# Designing a minibinder against the phosphatase PhoE

The target was the broad specificity phosphatase PhoE from Actinomycetes.

Target sequence: MTAQVTLVTPATSWEAPSAVLGADGPLDEAGRKAAGEAGAPRADRTWCGPEVRCRETAEALGVPGTAVAELAGWDLGEWRGRTRADLAAECPGDLEAWLTDPDAAPHGGESLTGLLARTGRWLDTVPAGHTVAVTDQALVRAAVVSALSLPARSFWLLDAAPLSATVLTARDGQWHLRCGSPSGDGS

Starting binder: SKEKIDELLKDIEKALDMRLIEFYEEILAVLKKKIKETDDEERRRRYKRIYKEERRRYEKLLKKTGLQ

Predicted structure:
Amino acid sequence: MTAQVTLVTPATSWEAPSAVLGADGPLDEAGRKAAGEAGAPRADRTWCGPEVRCRETAEALGVPGTAVAELAGWDLGEWRGRTRADLAAECPGDLEAWLTDPDAAPHGGESLTGLLARTGRWLDTVPAGHTVAVTDQALVRAAVVSALSLPARSFWLLDAAPLSATVLTARDGQWHLRCGSPSGDGS
Amino acid sequence: SKEKIDELLKDIEKALDMRLIEFYEEILAVLKKKIKETDDEERRRRYKRIYKEERRRYEKLLKKTGLQ
């Protein structure tokens, strides 16, 4: 069985001014323009996370997709809407635990281990063919860590810019990360 | 080979330590600003205590990574 997943991060939104954790909202004008100009990758099916920013990005790309609960971003519990700077001033020990202990959930939401497990279960459900999924950058980072069986803390070494594409391919029961984009493809 | 895997794991650990150093630098900068800006004496004293503790952890991490 051969499967390919292209994970696309959302375009920029009004609610993503610097460092606000878990913010969601409509795309800003620059983000909507960038998504419209980027265009849609070809796929057999298109899914998206349930967040407004994911749904609007998929629409702007021209691939309105089915919302999938398992593609939700990181459940950051009580930290949603706060900044990392505020958390650093108020509870630096909790913030440190979050960055260093994959099982910690100081916010009352999902631990990193929990996010990785949820993402891995979703990867196990991906059918043969090409799936495009518009989903939060945390989910994309988790997908790479889970797909490649990396140590959980490797999550913190991964970045996913807005509207970036990350390609995972499954062959013989094993996921591979495809590095390097062909010129002008954006896949 | 086991030797190549061990080298890769050391490189990953070093990269994670560098990211933690960046985290401490951010914490210290935020606390320094809060200490300067707050008018509440009880809160300022609390921020100073936290700053001192976080600075000690930061310096320990710098020493571990060979940046001291």
């Amino acid at each position: 069985m051969t499967a390919q997943v292209t994970l696309v991060t959302p375009a920029t939104s009004w609610e993503a001014p610097s460092a606000v954790l878990g913010a969601d909202g409509p795309l800003d004008e620059a983000g909507r323009k960038a998504a419209g100009e980027a265009g849609a990758p070809r796929a057999d099916r298109t899914w998206c996370g349930p967040e407004v920013r994911c749904r609007e990005t998929a629409e702007a790309l021209g691939v309105p997709g089915t919302a999938v609960a398992e593609l939700a971003g990181w459940d950051l519990g009580e930290w949603r809407g706060r900044t990392r700077a505020d958390l650093a001033a108020e509870c630096p020990g909790d913030l440190e635990a979050w960055l260093t202990d994959p099982d910690a959930a100081p916010h009352g939401g999902e631990s990193l281990t929990g996010l990785l497990a949820r993402t891995g279960r979703w990867l196990d459900t991906v059918p043969a063919g090409h799936t495009v999924a518009v989903t939060d950058q945390a989910l994309v980072r988790a997908a790479v860590v889970s797909a490649l069986s990396l140590p959980a803390r490797s999550f913190w070494l991964l970045d996913a810019a807005p509207l970036s594409a990350t390609v995972l391919t499954a062959r013989d029961g094993q996921w591979h990360l495809r590095c390097g984009s062909p010129s002008g493809d954006g896949s | 080979s086991k030797e190549k895997i061990d080298e890769l794991l050391k490189d990953i650990e070093k990269a994670l330590d560098m990211r933690l150093i960046e985290f401490y630098e951010e914490i210290l900068a935020v606390l320094k600003k809060k200490i300067k800006e707050t008018d509440d004496e009880e809160r300022r004293r609390r921020y100073k205590r936290i700053y001192k503790e976080e600075r000690r952890r930061y310096e320990k991490l710098l020493k571990k990574t060979g940046l001291q």

All structures and binding outcomes here were computed, not measured.

## The face of the binder's first helix

The first variant mutated the binder's lysine 34 to leucine. The lysine had rested against the target's Ala89. Compared with the starting design, the running best at this point, the change was computed to be negative for binding. No reliable bound arrangement emerged, perhaps because this site suits a long, charged side chain.

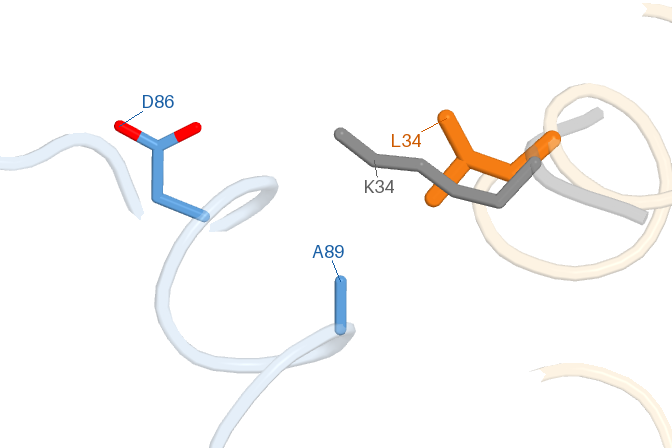
Lysine 34 to leucine beside Asp86 and Ala89, with the old side chain gray, the new one orange and target residues blue. Here and below, any dashes link polar atoms that lie close in one sampled model; the text goes by what most predictions agree on, which may be fewer bonds.

Next came phenylalanine 23 to lysine, replacing a ring that lay against the target's Leu95, Glu96 and Leu99. Predicted binding went down, and the binder had no clear placement. A charge probably sat poorly against the two leucines.

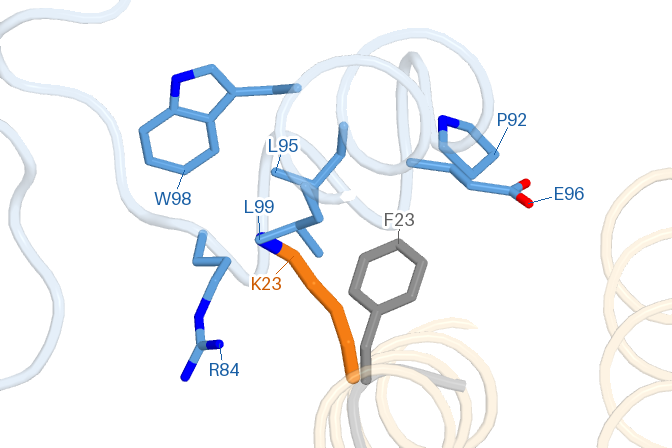
Phenylalanine 23 to lysine, overlaid on the earlier pose, near the target's Leu95, Glu96 and Leu99.

Mutating leucine 20 to lysine altered the side chain touching the target's Thr100. The modelled interface was likely worse than that of the running best, and its geometry was uncertain. Leucine may have supplied nonpolar cover that lysine could not.

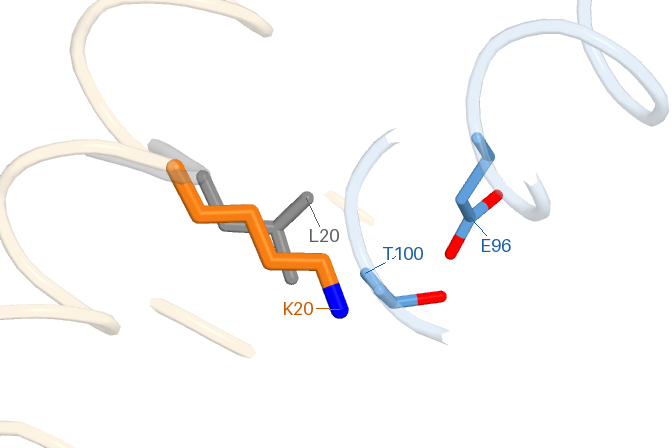
Leucine 20 to lysine, with the target's Glu96 and Thr100.

Leucine 20 to glutamate put the opposite charge at that same Thr100 contact. The prediction placed it below the running best, again without a dependable complex. Since both charges fared poorly, the site seemed to favor a hydrophobic residue.

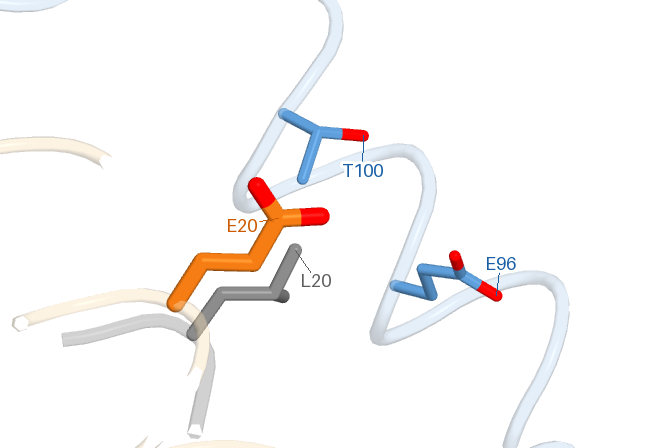
Leucine 20 to glutamate, with the target's Glu96 and Thr100.

Another variant paired isoleucine 12 to methionine with glutamate 26 to lysine. Ile12 had only grazed the target's Ser154 and Leu157, while Glu26 formed a salt bridge with its Arg84. The computed effect on binding was negative, and the docking was unresolved. Facing an arginine with a lysine was a plausible cause, though neither mutation was tried alone.

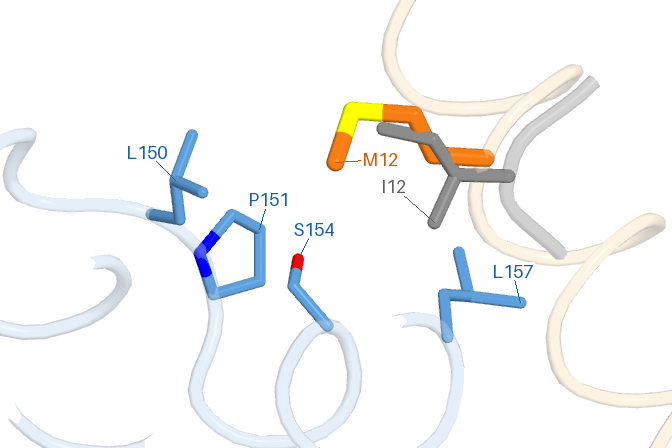
Isoleucine 12 to methionine, near the target's Pro151, Ser154 and Leu157.

Lysine 34 to tryptophan brought a large ring to the contact with the target's Ala89. Binding was predicted to fall, with no trustworthy pose. Like leucine, tryptophan removed a positive charge near the target's acidic Asp86 and Glu90, which may explain both results.

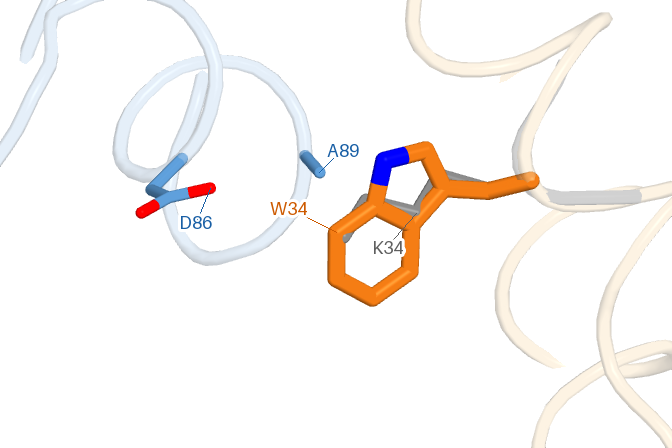
Lysine 34 to tryptophan, overlaid on the earlier pose, beside the target's Asp86 and Ala89.

## Contacts along the target's Ala85 to Leu99 stretch

Leucine 31 to lysine came together with arginine 57 to lysine. Leu31 had leaned on the target's Ala89, and Arg57, on the binder's second helix, had paired with the target's Glu96. The predicted interface was likely poorer than the running best's, and no convincing complex formed. Lost hydrophobic packing, an altered salt bridge or both could have been responsible.

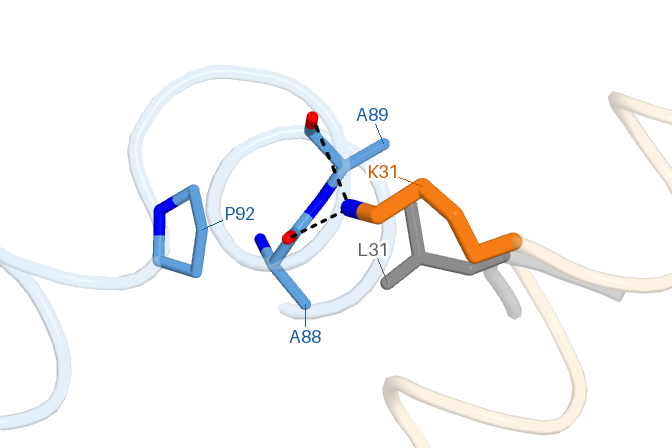
Leucine 31 to lysine, with the target's Ala88, Ala89 and Pro92.

Valine 30 to alanine trimmed a side chain that met the target's Ala85. The calculation put it about level with the running best, so valine stayed. Alanine still reached Ala85, suggesting that the extra bulk had added little.

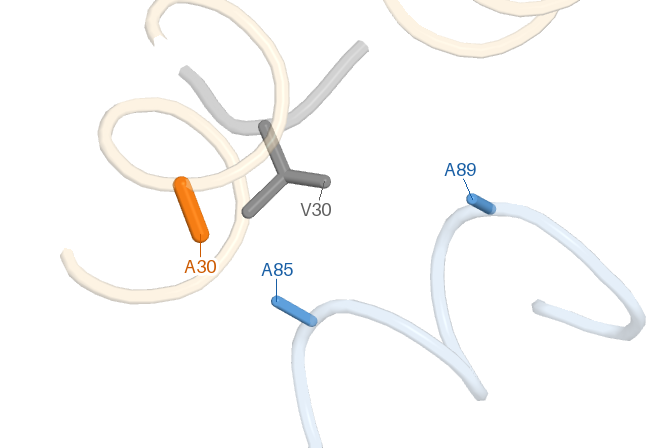
Valine 30 to alanine, opposite the target's Ala85 and Ala89.

Tyrosine 24 to tryptophan replaced a hydrogen bond partner of the target's Glu96. This was computed to be negative for binding, and the binder's position became uncertain. Tryptophan can also donate a hydrogen bond, but its larger ring may not have fitted here.

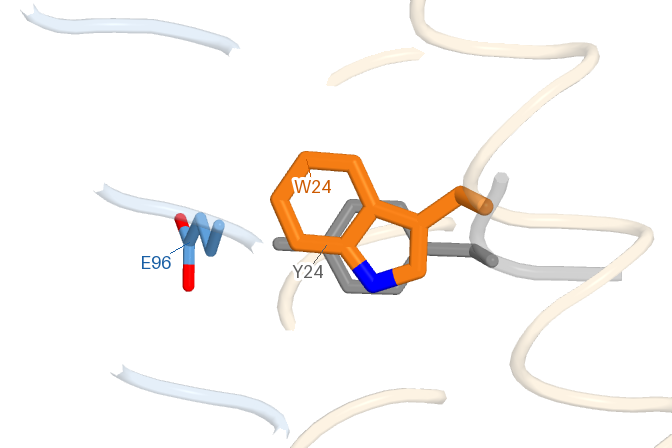
Tyrosine 24 to tryptophan, beside the target's Glu96.

Phenylalanine 23 to glutamate returned to the contact with the target's Leu95, Glu96 and Leu99. Predicted binding dropped, with no settled arrangement. As with lysine, burying a charge was probably costly, and Glu96 may have added repulsion.

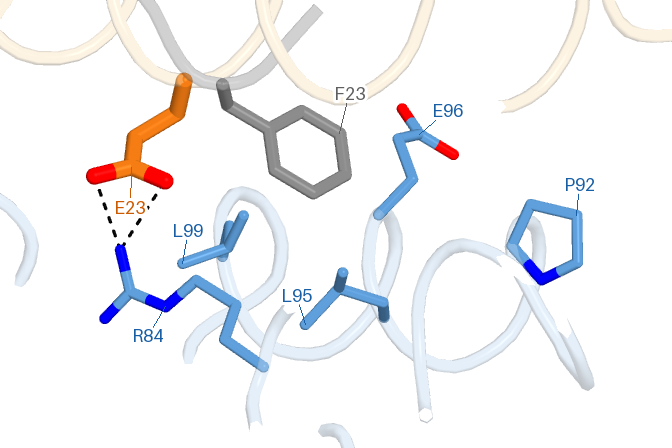
Phenylalanine 23 to glutamate, among the target's Arg84, Leu95, Glu96 and Leu99.

Leucine 20 to asparagine and lysine 34 to arginine together changed the contacts with the target's Thr100 and Ala89, respectively. The modelled interface was likely worse than that of the running best and could not be reliably placed. This fitted the earlier dislike of polar residues at position 20, but left the arginine's own effect unknown.

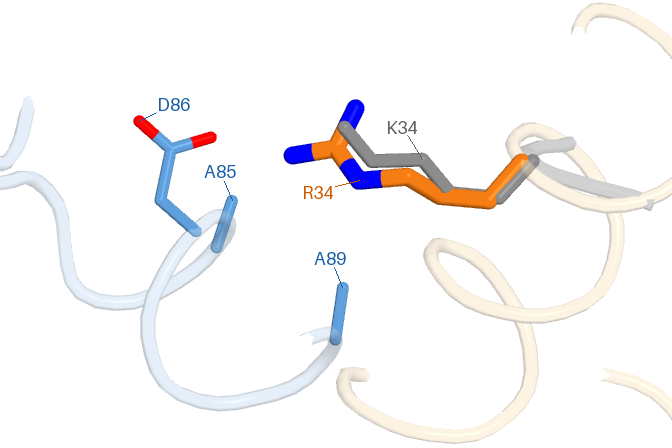
Lysine 34 to arginine, overlaid on the earlier pose, near the target's Ala85, Asp86 and Ala89.

Phenylalanine 23 to leucine put a smaller hydrophobic residue where the ring had met the target's Leu95, Glu96 and Leu99. The prediction placed it far above the running best, and it became the new running best. Leucine kept all of those contacts. Elsewhere, the binder's Ile27 reached the target's Glu96, Val30 reached Ala88, and Arg46 formed a salt bridge with Glu90, although Tyr24 lost its hydrogen bond to Glu96. The smaller side chain may have let the helices settle more snugly while keeping the patch nonpolar.

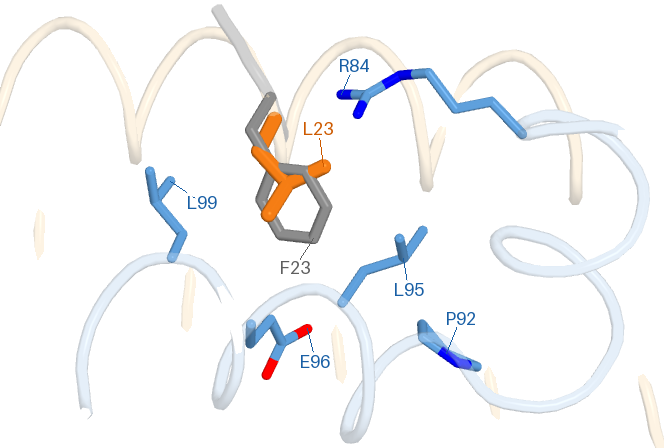
Phenylalanine 23 to leucine, with the target's Pro92, Leu95, Glu96 and Leu99.

On that new background, leucine 23 to phenylalanine restored the ring at the target's Leu95, Glu96 and Leu99, while leucine 31 to asparagine changed the Ala89 contact. The computed effect on binding was strongly negative, leaving no credible complex. Undoing Leu23 probably accounted for part of it. The starting design had docked with Phe23, however, so the polar Asn31 likely contributed too.

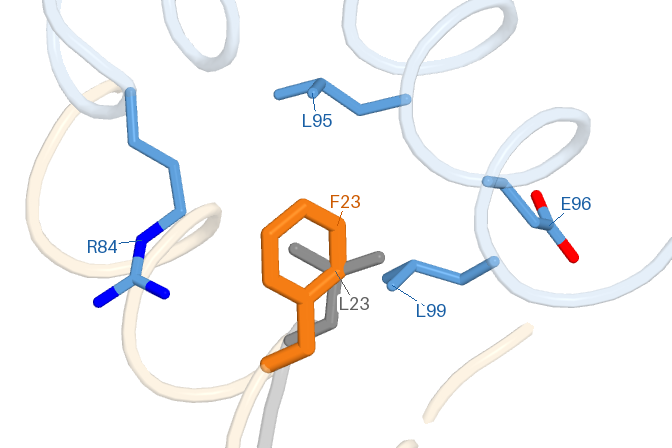
Leucine 23 to phenylalanine, near the target's Leu95, Glu96 and Leu99.

Leucine 31 to phenylalanine enlarged the side chain lying on the target's Ala89. Predicted binding fell sharply, and the pose became unreliable. Hydrophobicity alone was apparently not enough here, and the ring may have been too bulky.

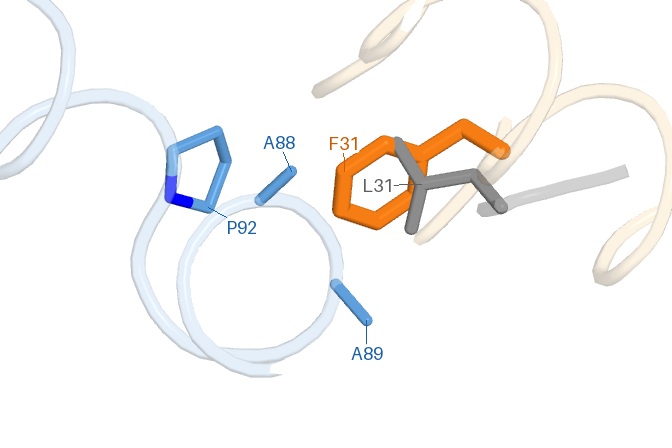
Leucine 31 to phenylalanine, with the target's Ala88, Ala89 and Pro92.

## The flanks near the target's Trp156 and Glu90

Arginine 19 to valine replaced a residue hydrogen bonded to the backbone of the target's Trp156. The modelled interface was likely about equal to that of the running best, and arginine was retained. Valine touched the target's Leu99 instead, so new packing may have offset the lost bond.

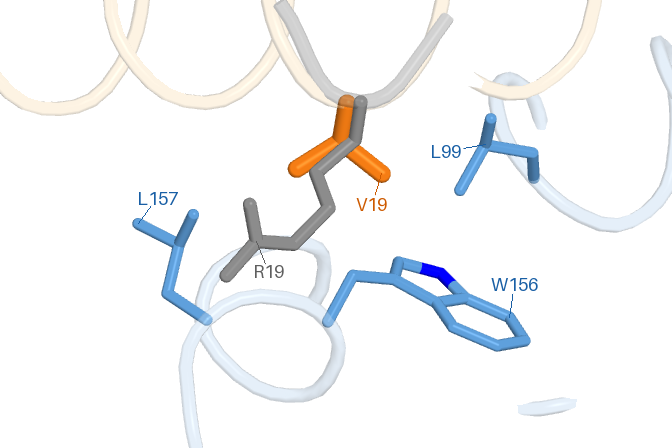
Arginine 19 to valine, near the target's Leu99, Trp156 and Leu157.

Lysine 34 to arginine was then combined with glutamate 54 to phenylalanine. Lys34 had touched the target's Ala89, while Glu54 lay on its Pro92, close to the like-charged Glu96. The prediction placed the pair above the running best, and both mutations were kept. Arg34 held on to Ala89 and added a salt bridge with the target's Glu90, and Phe54 covered Pro92 without the charge conflict. The binder's Tyr24 regained its hydrogen bond to Glu96, while Ile27 lost contact with that residue. Better charge matching could explain the gain, but neither mutation could be credited alone.

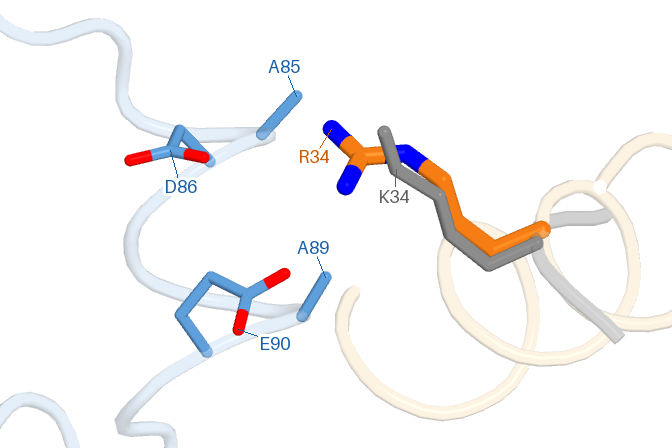
Lysine 34 to arginine, with the target's Asp86, Ala89 and Glu90.

## The whole interface

The best design carried Leu23, Arg34 and Phe54. It was predicted to bind far better than the starting design, with a confidently modelled interface.

Final binder: SKEKIDELLKDIEKALDMRLIELYEEILAVLKKRIKETDDEERRRRYKRIYKEFRRRYEKLLKKTGLQ

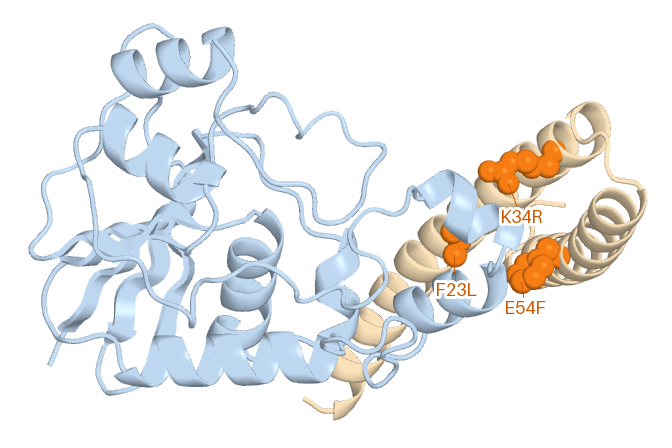
The final complex, with the target pale blue, the binder pale orange and the mutated side chains as orange spheres.

The predictions favored a nonpolar core of moderate bulk. That meant leucine at binder position 23 against the target's Leu95 and Leu99, at 20 against Leu99 and Thr100, and at 31 against Ala89. The binder's Ile27, Ile50 and Phe54 covered the target's Pro92, while Ala15 and Leu16 met its Leu157.

Around that core, the favored design matched the target's charges: the binder's Glu26 with Arg84, Arg34 and Arg46 with Glu90, and Arg57 with Glu96. Its Tyr47 and Tyr24 added hydrogen bonds to Glu90 and Glu96, respectively. Position 19 tolerated valine, and position 30 tolerated alanine.

The predictions argued against charges at binder positions 20 and 23, phenylalanine at 23 or 31, tryptophan at 24, and hydrophobic replacements for the basic residue at 34.